Biochemist: The surface our binder covers is a mostly helical patch, with adjoining loops and strand, on an antibiotic biosynthesis monooxygenase from Streptomyces. The binder is a 94-residue minibinder.

The target sequence is: MSAEQPGPTTSGPATFVNSFTLHTTPEEFEEVFARTARFLEDRPGFLGYSLVRHVDEPDRYVNIARWADPAAFRAAVTDAGFVPHAQALRAISTSSANLYVERRTVTAETR

The starting design is: GPLEFLKKQVALAGVLLKKLILRLIERGKKDQVEEIVFKNIDEDKQFMHLVLAHQLKDSGEEAKENMRKAIEKEFKKLRKKIKKEIKKLLKAHS

Backbone model:
Amino acid sequence: MSAEQPGPTTSGPATFVNSFTLHTTPEEFEEVFARTARFLEDRPGFLGYSLVRHVDEPDRYVNIARWADPAAFRAAVTDAGFVPHAQALRAISTSSANLYVERRTVTAETR
Amino acid sequence: GPLEFLKKQVALAGVLLKKLILRLIERGKKDQVEEIVFKNIDEDKQFMHLVLAHQLKDSGEEAKENMRKAIEKEFKKLRKKIKKEIKKLLKAHS
């Protein structure tokens, strides 16, 4: 019976996108974020991140992070050690976050 | 334990939220203080439910329900304290 069935997959790399509006200076935010990132870098399944700032609005940042799968992300953020990092970020910013599964990734070759 | 962890983290949140109130006032956002601060409290509460549900995943249903109630109770107290702090700090910086 098992005809080949393409379908959505929720396993495989996940991309976490968190958009911040700062209530402190960019310099302080980046320091707090770096401490948070150092904690997350040691969690199983962490693949990397890019912290970007809006080209025109210096109080707007986005963290774009990759994880081996959604379960790895959830395990990292439910670790008790992450709680104070999350609180520190919420004390200096407001954010909106979503977790996505990767559908297609293309990397241009460097010349 | 988990209840002690909850109380410690709620106390830390209170300290950090007072700093947030002051930052918002300093940045000219007096009109937005309650909206931003209570949104962040709600996010802290939802996050605490997620973390402690994970920590208690192998516990009985009574322990899980007692923790959910404890989280709601601690954050209700935090909201009351922070509302008073907002009034005090806005008055002091009028």

Structural biologist: The binder lays two helices across that patch, from the target's Val77 to Thr94 and over to its His23 loop. Every structure and binding effect here is computed, not measured. Each variant makes one substitution in the template, the best binder so far.

Biochemist: Is R27K, in the first helix, predicted to disrupt binding?

Structural biologist: Yes, binding is predicted to suffer. Lysine still rests against the target's His23 but loses arginine's salt bridge to target Asp59. The binder's Lys29 also loses its hydrogen bond to His23, so the cost may lie beyond position 27.

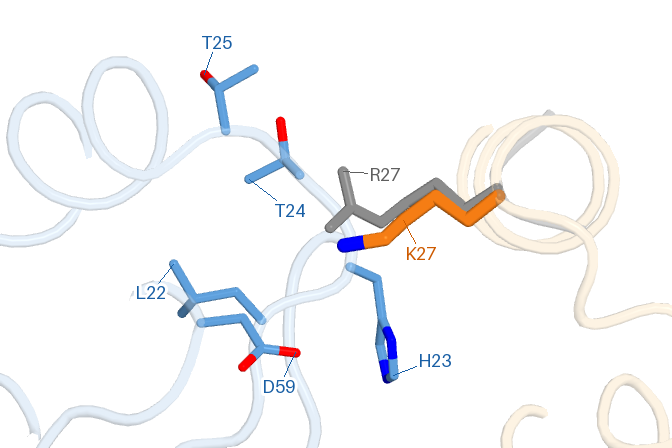
R27K beside target His23 and Asp59, with the old side chain gray, the new one orange and target residues blue. Throughout, dashed lines are the polar contacts of just the one model drawn; the discussion ignores those that don't recur across predictions.

Biochemist: Is R27Q beneficial, detrimental or neutral?

Structural biologist: Detrimental, by prediction. Glutamine trades the packing and salt bridge for a hydrogen bond to the backbone of target His23. Again the binder's Lys29 lets go of that histidine.

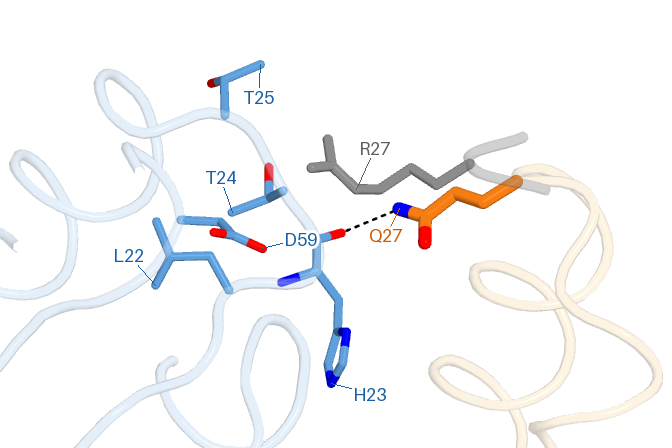
R27Q with target His23, Thr24 and Asp59.

Biochemist: Is L20Y, on the same helix, predicted to raise or lower binding?

Structural biologist: It is predicted to lower it sharply. Leucine packs against the target's His23 and Ala91. Tyrosine keeps both and reaches Ile92, but I suspect its bulky, polar-tipped ring fits the space poorly.

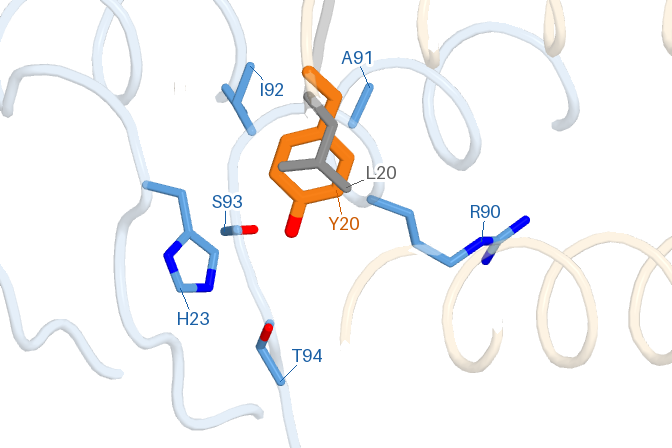
L20Y with target His23, Ala91 and Ile92.

Biochemist: Does I36E, in the second helix, strengthen, weaken or preserve predicted binding?

Structural biologist: Weakens it greatly, by this estimate. Glutamate touches target His23, as isoleucine does, and adds a hydrogen bond to target Thr94, but the binder's Lys29 loses its bond to His23. Partly burying a charge may cost more than the new bond repays.

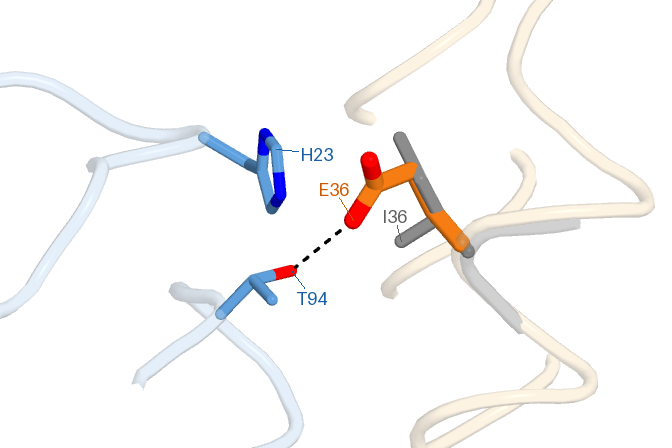
I36E with target His23 and Thr94.

Biochemist: I only want variants predicted to improve binding. Does M48R qualify?

Structural biologist: It doesn't; predicted binding is flat. Methionine in the second helix only grazes the target's Val83 and Gln87. Arginine settles against Val83, apparently too peripheral a contact to matter.

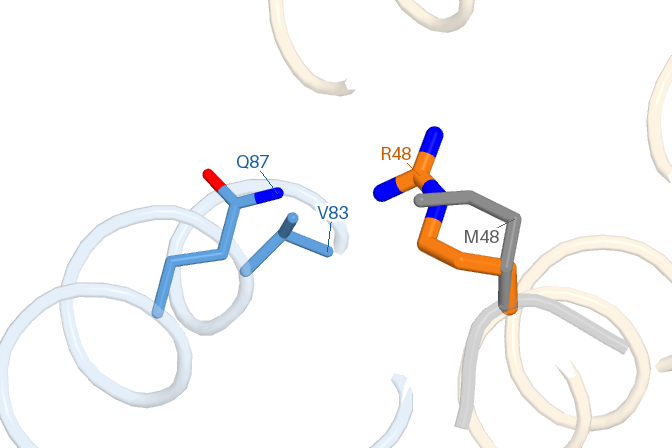
M48R with target Val83 and Gln87.

Biochemist: Would R27N be expected to disrupt binding?

Structural biologist: No, it looks undisturbed in the model, and the template keeps arginine. Like glutamine, asparagine bonds to the backbone of target His23 and gives up the Asp59 salt bridge. Here, though, the binder's Lys29 keeps its hydrogen bond, which may be what separates these variants.

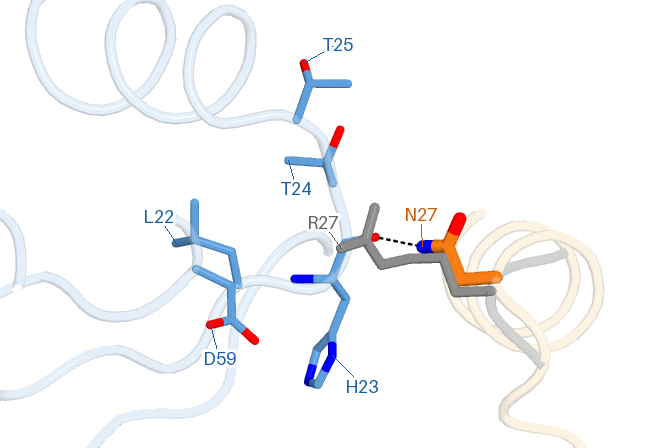
R27N with target His23, Thr24 and Asp59.

Biochemist: How would you label L12N, in the first helix?

Structural biologist: Beneficial, by prediction, so it becomes the template. Leucine's packing against target Pro84 disappears, and asparagine just brushes target Gln87. Meanwhile the binder's Asn40 gains a hydrogen bond to target Thr94. A small polar residue may let the helices seat better, though these contacts don't fully explain the gain.

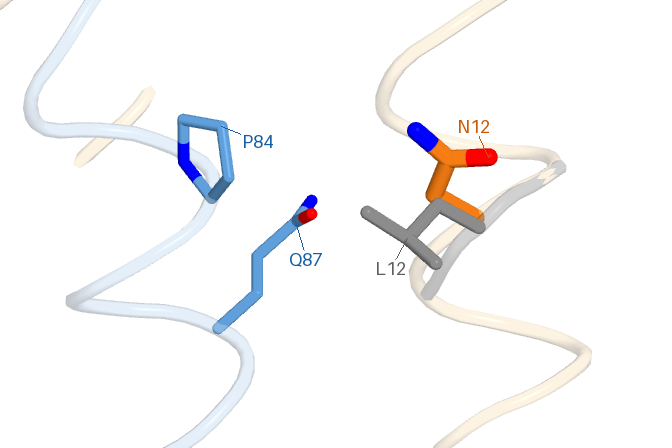
L12N with target Pro84 and Gln87.

Biochemist: Relative to that template, would L20S be expected to raise or lower binding?

Structural biologist: Lower it, the prediction says. Serine touches target Ala91 and bonds to its backbone, but no longer reaches His23. The binder's Asn40 shifts against target Arg90, losing its bonds to Ser93 and Thr94, and binder Lys39 leaves Thr94. Serine seems too small to replace leucine.

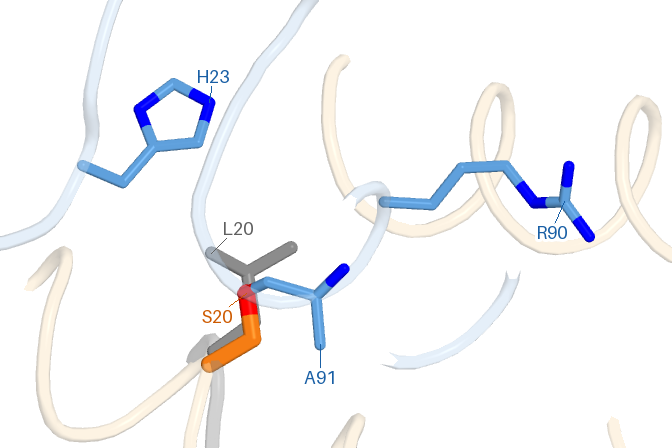
L20S with target His23, Arg90 and Ala91.

Biochemist: What is your estimate for F5Y, near the start of the first helix?

Structural biologist: It weakens predicted binding. Phenylalanine lies against the target's Ala80 and Val83. Tyrosine stays on Ala80 and bonds to its backbone but leaves Val83, probably the more valuable, hydrophobic contact.

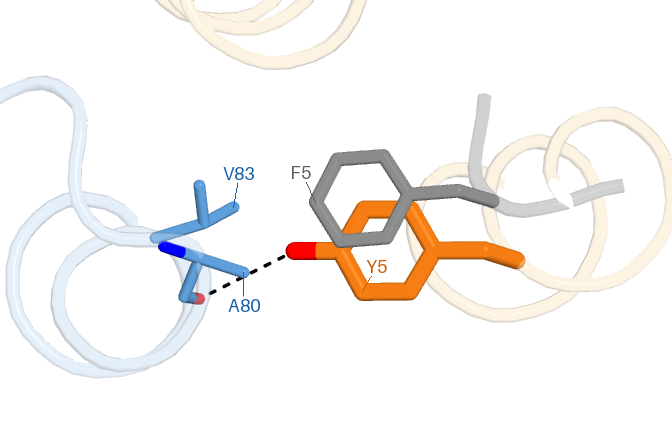
F5Y with target Ala80 and Val83.

Biochemist: Does D44Q, in the second helix, qualify as an improvement?

Structural biologist: It qualifies; computed binding goes up, and it joins L12N in the template. Glutamine keeps aspartate's packing against target Arg90 without the salt bridge. The binder's Ile36, Lys39 and Asn40 also lose contacts with target His23, Thr94 and Ser93, respectively. Those losses don't explain a gain, although glutamine's greater helix propensity could help.

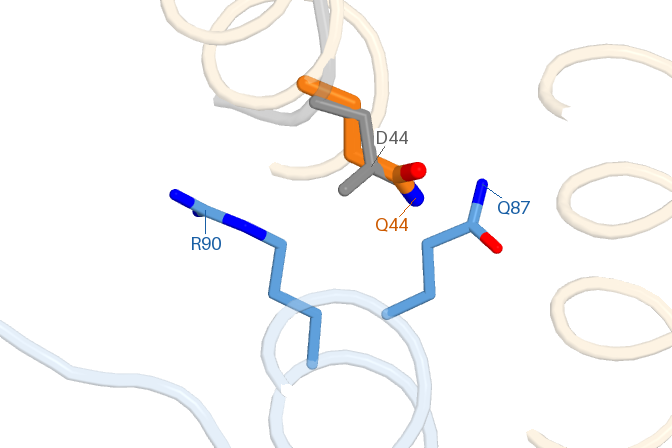
D44Q with target Gln87 and Arg90.

Biochemist: Is M48L predicted to disrupt binding?

Structural biologist: No, the prediction barely moves, and methionine stays. Leucine turns a glancing touch on target Val83 into steady packing, with as little effect as arginine has there.

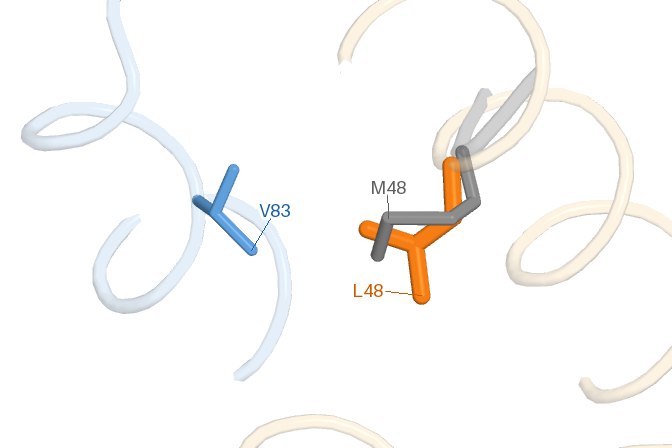
M48L with target Val83.

Biochemist: Which label fits L50F, further along that helix?

Structural biologist: Neutral, as modelled, so leucine stays. Phenylalanine keeps the contact with target Thr78 and extends to Arg74. This edge of the interface seems to accept a ring without rewarding it.

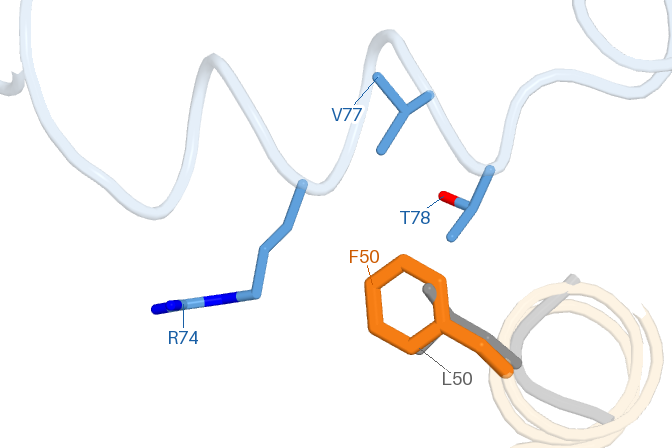
L50F with target Arg74, Val77 and Thr78.

Biochemist: Would F5I be expected to raise or lower binding?

Structural biologist: Lower it, as modelled. Isoleucine has no lasting contact with the target, where phenylalanine covers Ala80 and Val83. Being hydrophobic apparently isn't enough without the ring's reach.

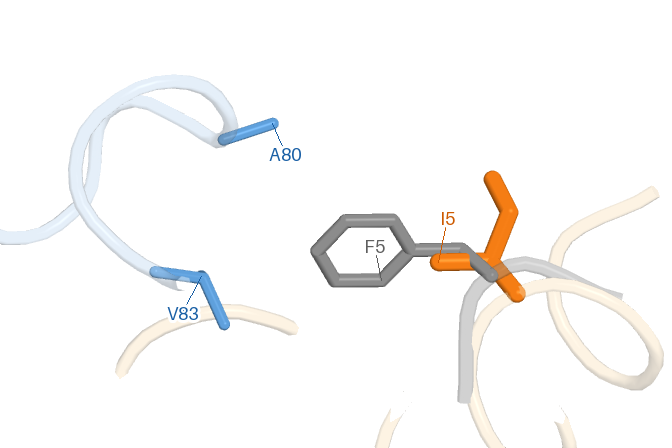
F5I with target Ala80 and Val83.

Biochemist: Does Q9M, one turn along, strengthen, weaken or preserve computed binding?

Structural biologist: Strengthens it, by this estimate, and it enters the template. Methionine retains glutamine's packing on target Val83 and the backbone hydrogen bond with target Gln87, while adding Pro84. A flexible nonpolar chain plausibly suits valine and proline better than an amide does.

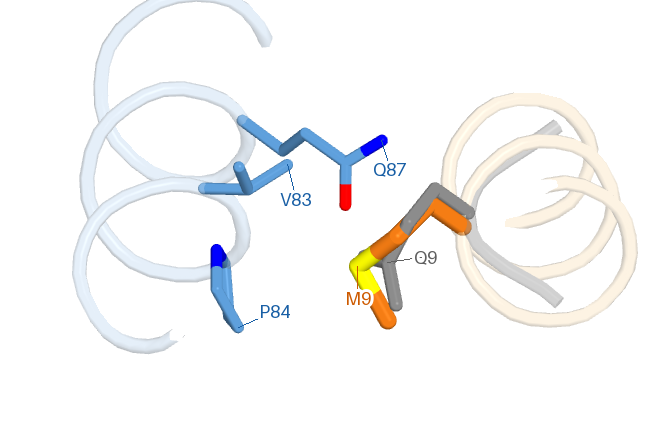
Q9M with target Val83, Pro84 and Gln87.

Biochemist: Does M9L then count as an improvement?

Structural biologist: It doesn't; predicted binding goes down. Leucine keeps target Val83 and the backbone bond, but packs against Gln87 in place of Pro84. Its shorter, branched chain probably cannot span the patch as methionine does.

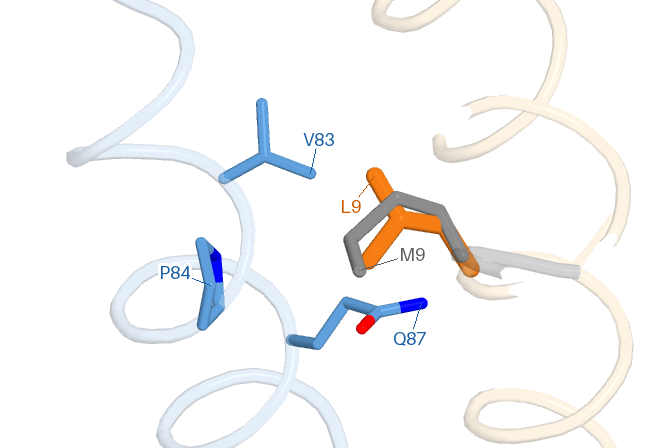
M9L with target Val83, Pro84 and Gln87.

Biochemist: Would L20I be expected to disrupt binding?

Structural biologist: Yes, severely, in the prediction. Isoleucine still meets the target's His23 and Ala91, but the binder's Arg23 leaves target Ile92, Lys29 loses its bond to His23, and Gln55 loses its bond to the backbone of target Thr78. Branching next to the backbone may shift how the whole binder sits.

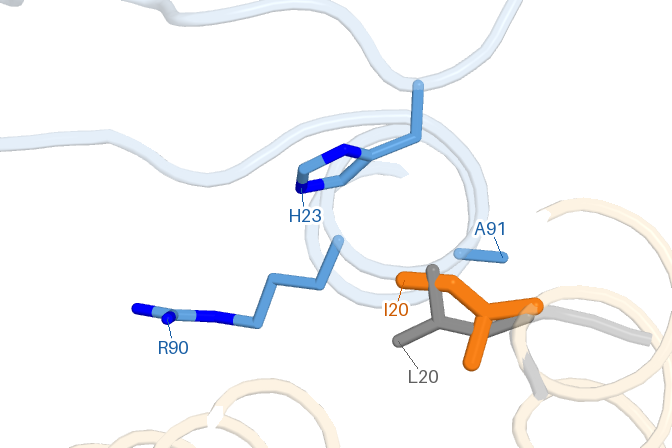
L20I with target His23, Arg90 and Ala91.

Biochemist: Is N40F, in the second helix, beneficial, detrimental or neutral?

Structural biologist: Detrimental, as computed. Asparagine's hydrogen bond to the backbone of target Arg90 gives way to ring packing on Arg90 and Ala91. The binder's Leu20, Arg23 and Lys29 lose contacts with target Ala91, Ile92 and His23, respectively, which suggests that the ring crowds its neighbours.

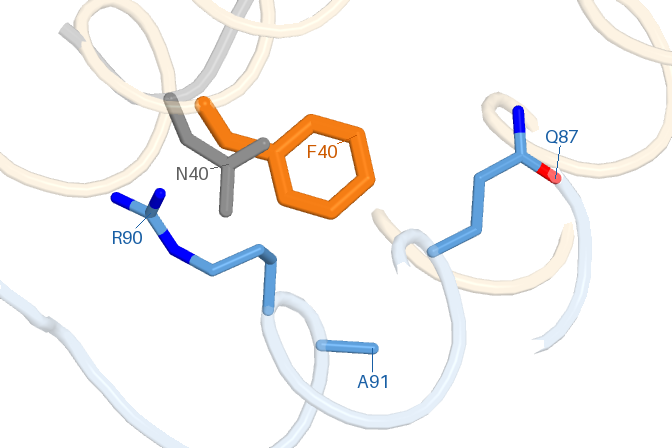
N40F with target Gln87, Arg90 and Ala91.

Biochemist: Is E43W, a turn further on, predicted to raise or lower binding?

Structural biologist: Neither; predicted binding is about the same, so glutamate stays. Tryptophan exchanges the salt bridge with target Arg90 for packing on Arg90 and Ala86. The binder's Gln44 comes off Arg90, and Gln55 loses its bond to target Thr78. Gains and losses may simply cancel.

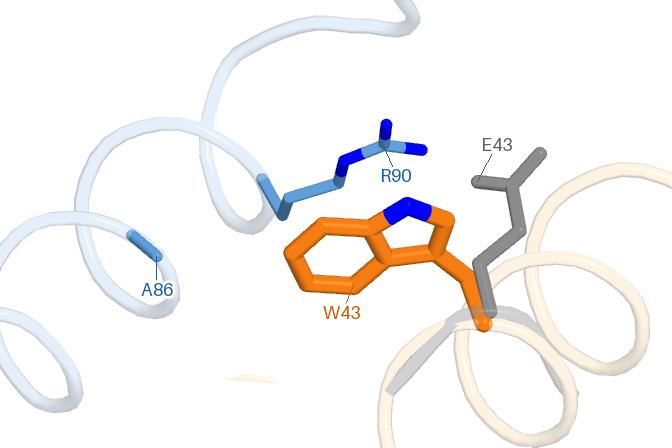
E43W with target Ala86 and Arg90.

Biochemist: And your estimate for H54E, later in that helix?

Structural biologist: It preserves predicted binding, and histidine stays. Glutamate takes over histidine's packing against target Thr78, while the binder's Leu50 slips off that threonine. This rim seems tolerant of different chemistry.

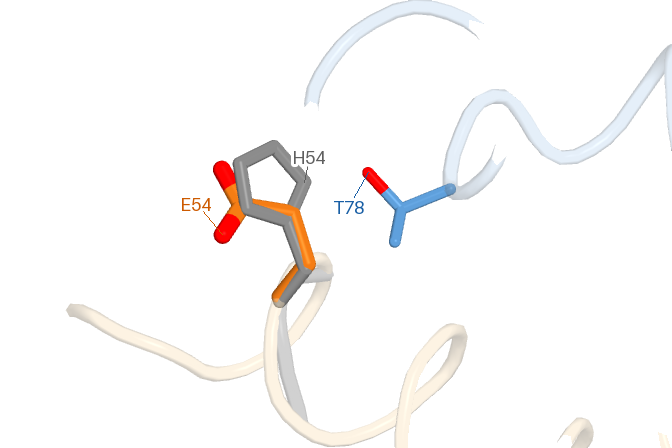
H54E with target Thr78.

Biochemist: Which design comes out best overall?

Structural biologist: The one carrying L12N, D44Q and Q9M. It is predicted to bind far better than the start, with a confidently modelled interface in which Asn12 and Gln44 both hydrogen-bond to target Gln87.

Its sequence is: GPLEFLKKMVANAGVLLKKLILRLIERGKKDQVEEIVFKNIDEQKQFMHLVLAHQLKDSGEEAKENMRKAIEKEFKKLRKKIKKEIKKLLKAHS

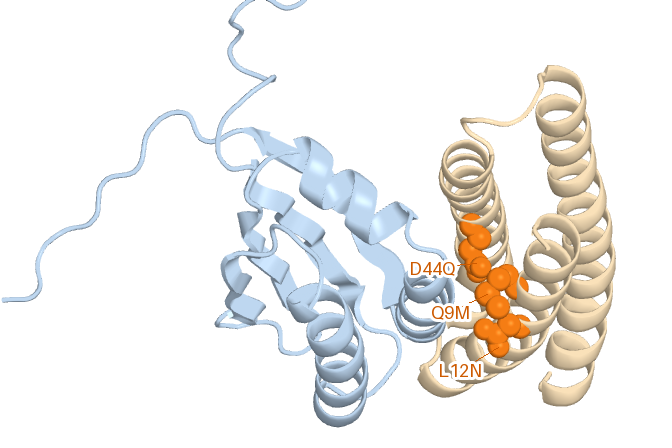
The final complex, with the target pale blue, the binder pale orange and side chains that differ from the start as orange spheres.

Biochemist: So what does this target want from a binder?

Structural biologist: The predictions favor well-fitted nonpolar side chains over the target's Ala80, Val83 and Pro84: phenylalanine at binder position 5 and methionine at 9. Binder Phe47 and Val51 also cover Val83, though neither is varied here. Around target Gln87 and Arg90, they favor neutral amides at binder positions 12, 40 and 44.

Against target His23 and Ala91, they favor leucine at position 20, where larger, smaller and differently branched replacements all fare worse. The hydrogen bond from binder Lys29 to His23 looks worth protecting, since every variant that loses it has weaker predicted binding. Position 27 takes arginine or asparagine, and 43, 48, 50 and 54 tolerate the substitutions tried.

They disfavor lysine or glutamine at 27, glutamate at 36, a bulky ring at 20 or 40, and replacements at 5 that abandon target Val83. A new contact is no reason to expect tighter binding when it displaces those already in place.